Interviewer: A phenylalanine on a loop stands out in this site. The target is a DUF2726 domain-containing protein from Nostocales: MPLKVKRLVNAYEERMLEFLQTCVDDSYKIHTQVSLSQFCELDNSIDWELKKFFFSSNVDALITDHDYKPCLVVDFQSSYHDSDEAKERDRKKATLLALAEVPLLYSRVKDFGLLYLYSESEEVVCNLFTGKRRENAQALIRKYCEQSFSSDLRVTAC

The starting minibinder is: SPERAAADAITSRGRLARDLLYAHGSPRFDRIAESLTRRIETSDDDDATLRMLDRMLRVLARGPAADADELERILQ

Here is the predicted structure of the unmutated complex.
Amino acid sequence: MPLKVKRLVNAYEERMLEFLQTCVDDSYKIHTQVSLSQFCELDNSIDWELKKFFFSSNVDALITDHDYKPCLVVDFQSSYHDSDEAKERDRKKATLLALAEVPLLYSRVKDFGLLYLYSESEEVVCNLFTGKRRENAQALIRKYCEQSFSSDLRVTAC
Amino acid sequence: SPERAAADAITSRGRLARDLLYAHGSPRFDRIAESLTRRIETSDDDDATLRMLDRMLRVLARGPAADADELERILQ
Repeated sequence: MPLKVKRLVNAYEERMLEFLQTCVDDSYKIHTQVSLSQFCELDNSIDWELKKFFFSSNVDALITDHDYKPCLVVDFQSSYHDSDEAKERDRKKATLLALAEVPLLYSRVKDFGLLYLYSESEEVVCNLFTGKRRENAQALIRKYCEQSFSSDLRVTAC
Repeated sequence: SPERAAADAITSRGRLARDLLYAHGSPRFDRIAESLTRRIETSDDDDATLRMLDRMLRVLARGPAADADELERILQ
């Protein structure tokens, strides 16, 4: 066979996408394995090294509204994300998402389904398998999604 | 954070207990390890989970002499 199909996501990613689906309501859509160039536009002022990375980089999960406007990126971390090379790629991705004003959360699962969902400033813990403390994840995700969503709608909240 | 500290403690003590249970190499101890895993995954009470783990680790510290009946009672 010259070409073979494979699964879009591994078992861990599948579990994470299912969990994220329980964390948002019908106002949002979840997209997997999305290239940065599909939801961001490059500015000529961007450093050349970041520009090269931009064209080759994906996010693990992108949450959008009904009009496909980006609201939140959730990037799935694993133990191989501890290498210096992986950390540099993560830093570049975070830099680009910050420039695009798209919030970024990381997720990391440990033994027994313990899920850490975090940004640079805050962290929640819940259970990926059982949904223990799911409301913590729901609240954090909603907070970041509403911040992006409200950039258009919260102008009147003065 | 207290939540992170509890999660880290559960992860490390739970992994140790699970590994010691499987190290016995019997079907009964394997089943106890599976029950422990399910209990940790379903529990909403971190302090109770840590107390359970500490009790199990004390029994497991006896090595080959660890009493399976006692381990099963702790998991009930």

What surrounds that ring?

Designer: The target's F112 meets binder R18 from helix 1 and T37, I40 and E41 from helix 2. Helix 1 also lies against target strands carrying K110, L114 and Y116. All structures and binding changes here are computed, not measured.

Interviewer: Each variant makes swaps in the parent, the best binder so far. Does I10V+E41N+D46L preserve, improve or reduce binding?

Designer: The prediction is reduced binding. In the parent, E41 rests on target F112, D46 pairs with target R133, and I10 grazes target L114. Shortening two side chains and removing that salt bridge may all matter, but the variant has no reliable pose to inspect.

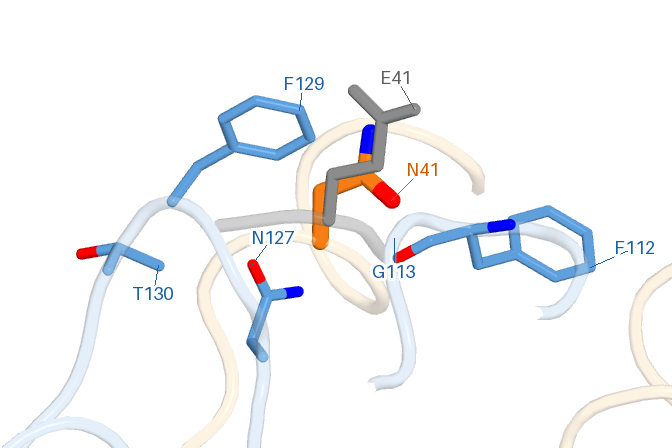
E41N near target F112, F129 and T130, with the old side chain gray, the new one orange and target residues blue. Dashes in these pictures mark polar contacts in a single prediction; the text goes by what most predictions agree on, which may be fewer bonds.

Interviewer: Where does R4A+T11V+Y22R stand against the parent?

Designer: Ahead in predicted binding, so it becomes the parent. In helix 1, R4 gives up packing and a salt bridge with target E123, while A4 makes a backbone hydrogen bond to target Y116. V11 lies against target K110, as threonine did, and may suit that lysine's hydrocarbon stem better. Position 22 makes no lasting contact either way. The credit can't be divided.

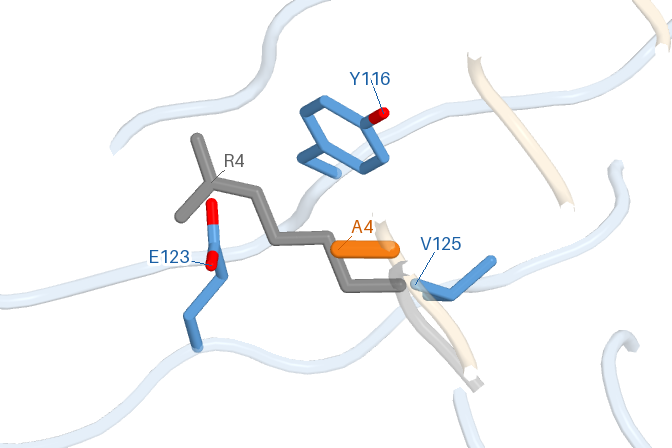
R4A beside target Y116, E123 and V125.

Interviewer: Characterise the outcome of I10V+R18Q+E41P.

Designer: Impaired binding, in the model. V10 still meets target L114, but Q18 loses the salt bridge to target D111. P41 keeps target F112 while losing F129, and proline may also strain helix 2.

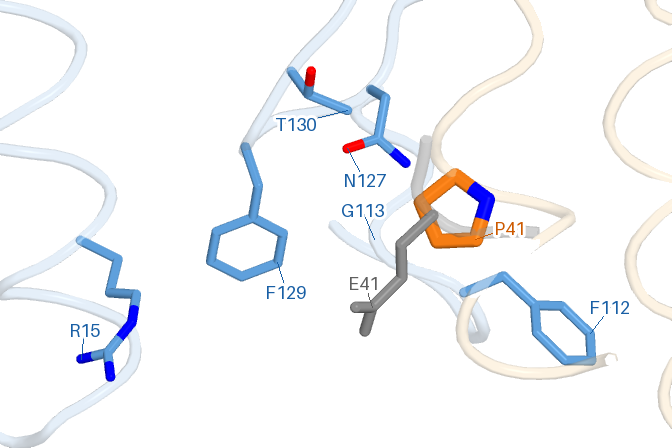
E41P near target F112 and F129.

Interviewer: What is E41Q+D44L likely to do?

Designer: Diminish binding, by the prediction. Q41 trades packing on target F129 for a backbone hydrogen bond to T130. In the binder's loop, L44 shifts contact from target G131 to K132 and R133. Losing F129 might be the cost, though both swaps also remove negative charge.

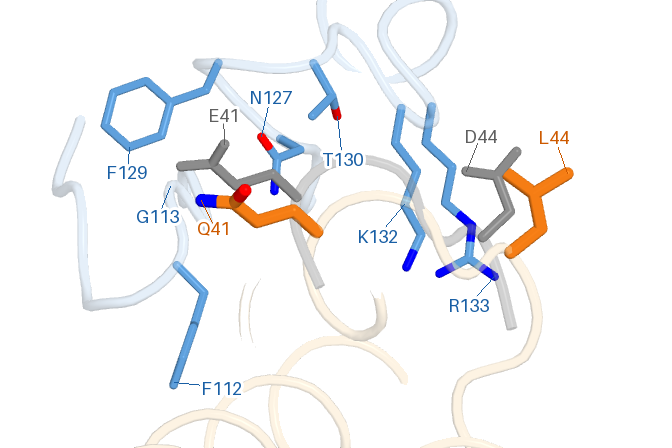
E41Q and D44L with target F112, F129, T130, K132 and R133.

Interviewer: Is binding preserved with A7G+G14R?

Designer: It is predicted to fall sharply, and no convincing pose emerges. Binder A7 sits lightly against target L114, Y116 and V125, and G14 beside target F112. Glycine at 7 may loosen the helix, while arginine at 14 may not fit.

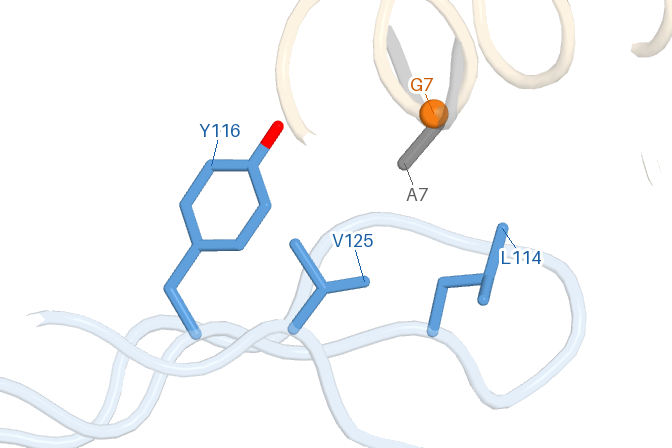
A7G laid onto the parent's pose, near target L114, Y116 and V125.

Interviewer: Where does S12E+T37F+D46L stand?

Designer: Behind the parent in the prediction. Position 12 stays clear of the target. F37 meets target F112, as threonine did, but binder R18 loses that ring. L46 only leans on target R133, so losing the salt bridge there is a plausible cost.

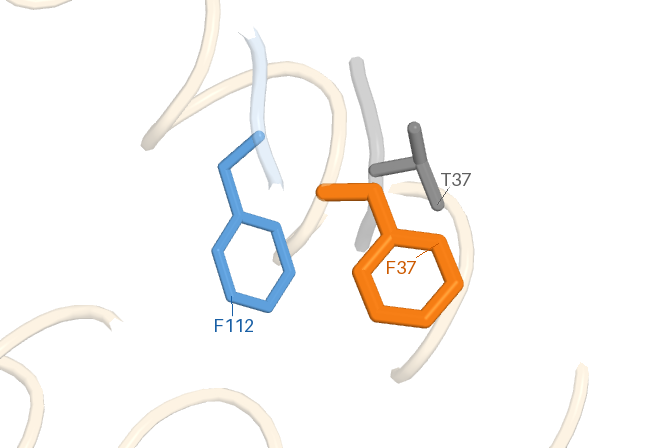
T37F beside target F112.

Interviewer: How would you characterise A4R+R15W+I40V?

Designer: Predicted binding is impaired. R4 recovers its salt bridge to target E123, and the smaller V40 still reaches target F112. W15 touches that ring too, but has a hydrogen bond to target D111 where arginine had a salt bridge. The extra contacts apparently don't cover the losses.

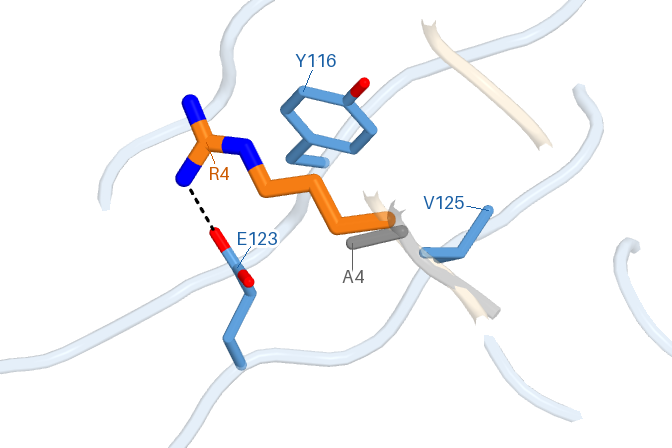
A4R with target Y116, E123 and V125.

Interviewer: What's the likely effect of A4V+D44L?

Designer: A large predicted enhancement, and this becomes the parent. Where alanine offered a backbone hydrogen bond, V4 nestles against target Y116, E123 and V125. Binder E3 also gains a salt bridge to target R133 and a hydrogen bond to N136. L44 leaves target G131 and only brushes K132. Valine filling a largely nonpolar patch is the tempting explanation, but neither swap is tested alone.

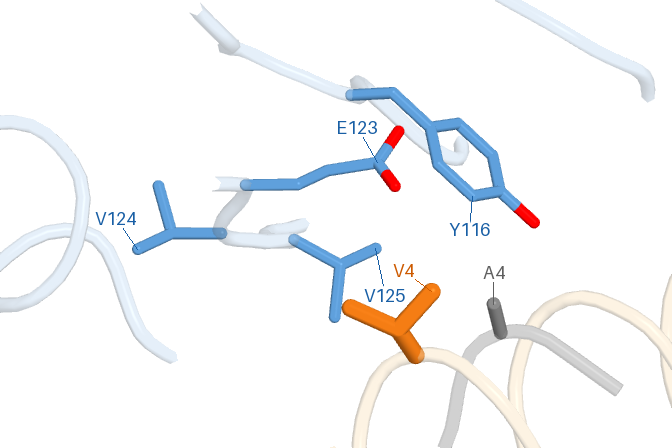
A4V beside target Y116, E123 and V125.

Interviewer: Does V4T+E41Q improve or reduce binding?

Designer: It greatly reduces predicted binding. Threonine is valine's size, but a hydroxyl replaces one methyl, and it hardly reaches the patch valine covered. Q41 keeps target F112 and loses F129, while binder I10 comes away from target L114. Nonpolar packing seems to suffer along both helices.

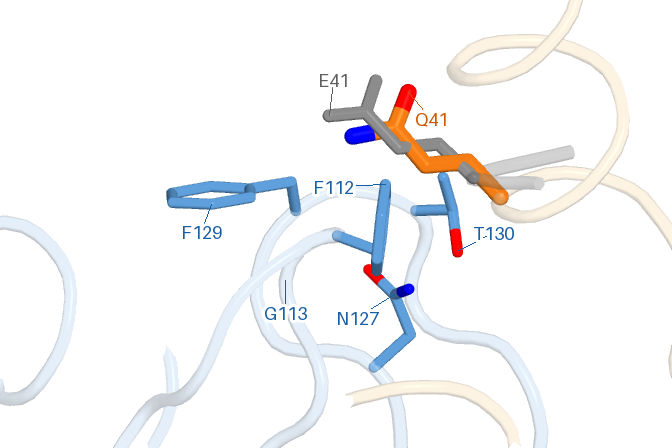
E41Q near target F112 and F129.

Interviewer: Where does T37I+E41Y fall relative to the parent?

Designer: Behind it, as modelled. Both helix 2 positions still touch target F112, and Y41 keeps F129 and adds G113. The contacts don't explain the drop.

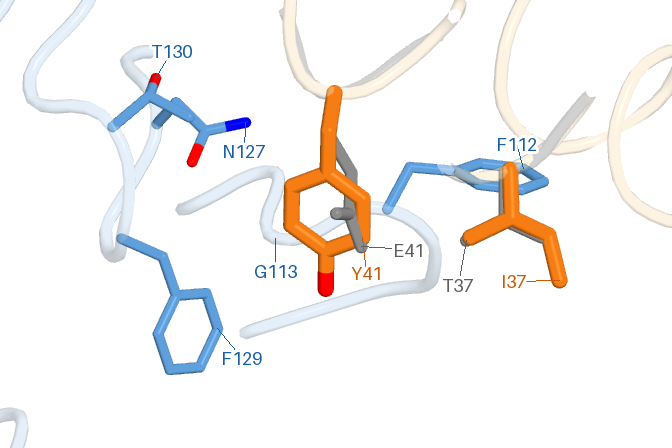
E41Y and T37I around target F112, G113 and F129.

Interviewer: Characterise V11W+G14L.

Designer: Severely impaired binding is predicted, without a trustworthy pose. Binder V11 fits against target K110 and L114, and G14 lies next to F112. Bulk at either position could hold helix 1 off the surface.

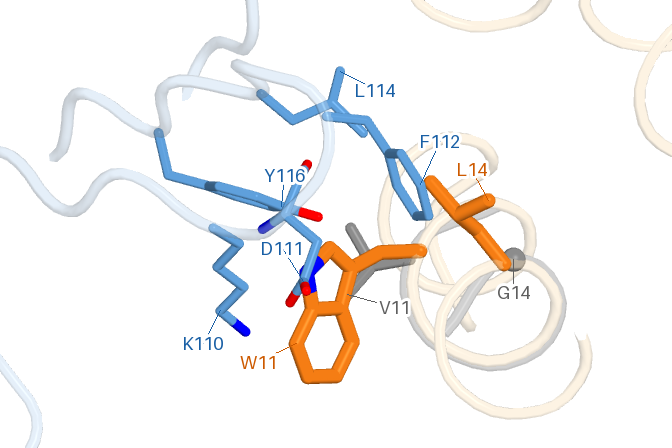
V11W and G14L laid onto the parent's pose, near target K110, F112 and L114.

Interviewer: What is E3W+L44I+D46E likely to do?

Designer: Diminish it greatly, the model says. W3 still lies against target R133 but forfeits the salt bridge and the hydrogen bond to N136. I44 makes a backbone hydrogen bond to target K132, and E46 in helix 3 keeps both of aspartate's salt bridges, to K132 and R133. That makes position 3 the main suspect.

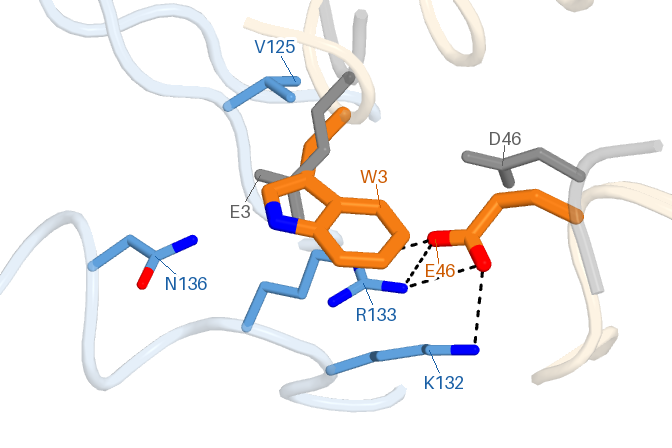
E3W and D46E with target K132, R133 and N136.

Interviewer: Is binding preserved, improved or reduced with E41K+L44A?

Designer: Much reduced, in the prediction. K41 retains target F112 and F129 and adds a backbone hydrogen bond to N127, while A44 rests on K132. However, binder D46 loses its salt bridge to K132, and A7 loses target L114. Reversing a charge near this basic loop may be unfavorable.

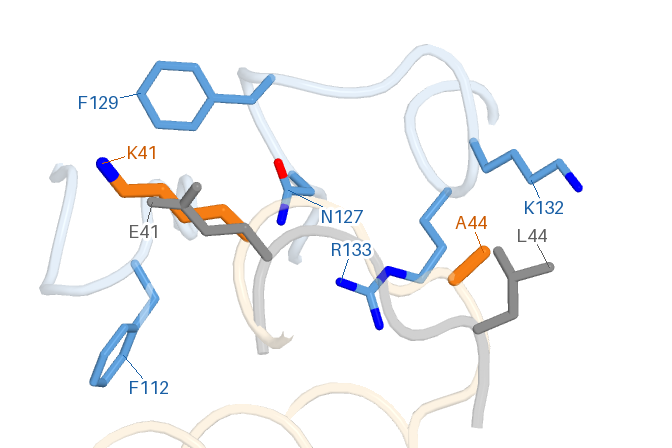
E41K and L44A near target F112, N127, F129 and K132.

Interviewer: Where does A7L+R18E stand?

Designer: Far behind in predicted binding, with no dependable pose. Leucine probably crowds the space alanine occupies against target L114, Y116 and V125. E18 would put an acid opposite target D111, replacing attraction with repulsion.

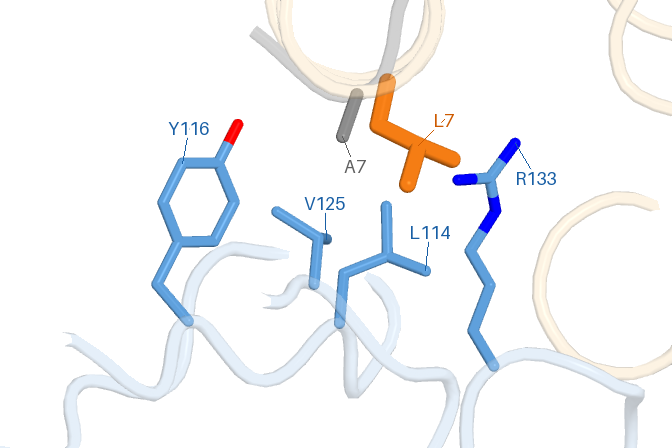
A7L beside target L114, Y116 and V125.

Interviewer: Characterise V4T+E41Q+L44D.

Designer: Modelled binding is heavily impaired. T4 hydrogen-bonds to target E123 and still meets Y116, but loses V125. D44 contacts target G131 and the K132 backbone. Binder D8 gains a salt bridge to target K110, while E3 loses R133 and N136. Q41 keeps both target phenylalanines this time, so losing F129 can't be the general explanation for glutamine variants falling behind.

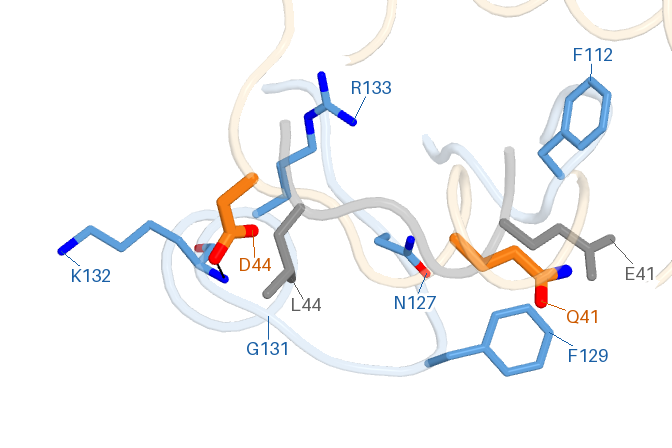
E41Q and L44D with target F112, F129, G131 and K132.

Interviewer: What would A7T+G14L+R18D likely do?

Designer: Sharply diminish predicted binding, leaving the pose uncertain. It enlarges two small helix 1 residues, facing target Y116 and F112, and sets an acid against target D111. Any of the three could be responsible.

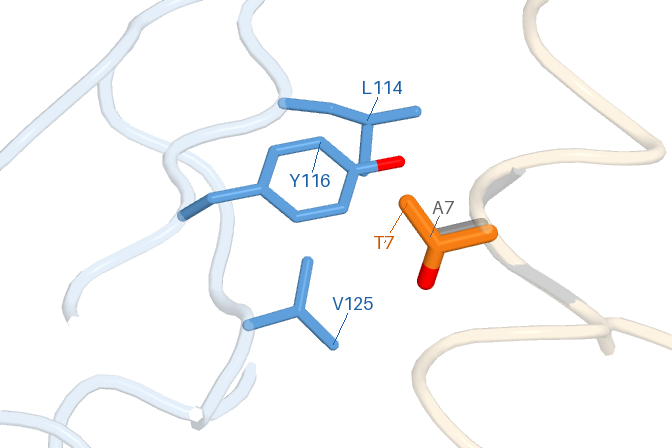
A7T laid onto the parent's pose, near target L114, Y116 and V125.

Interviewer: Which design is best overall?

Designer: The one carrying R4V+T11V+Y22R+D44L. It is predicted to bind far better than the start, with a confidently modelled interface: SPEVAAADAIVSRGRLARDLLRAHGSPRFDRIAESLTRRIETSLDDDATLRMLDRMLRVLARGPAADADELERILQ

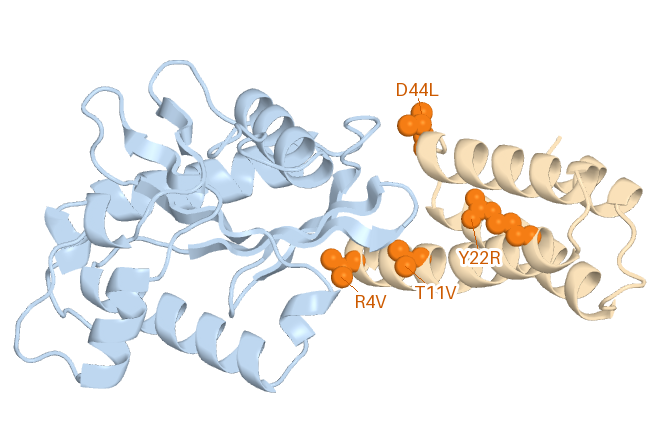
The final complex, target pale blue and binder pale orange, with side chains that differ from the start as orange spheres.

Interviewer: So what does this target want?

Designer: The predictions favor a close-fitting helix 1, with compact nonpolar V4, A7, I10 and V11 against the target's K110, L114, Y116 and V125, and D8 hydrogen-bonding to Y116. They favor glycine at binder position 14, and R18, T37, I40 and E41 gathered around target F112. Complementary charges flank that packing: binder R15 and R18 for target D111, and binder E3 and D46 for target R133, with D46 also reaching K132.

The predictions disfavor bulk at binder positions 7, 11 and 14, threonine or arginine at 4, acids at 18, and removing the acids at 3 and 46. Every variant replacing E41 also falls behind, even when its packing survives. Because the swaps always come in groups, each of these preferences is an inference.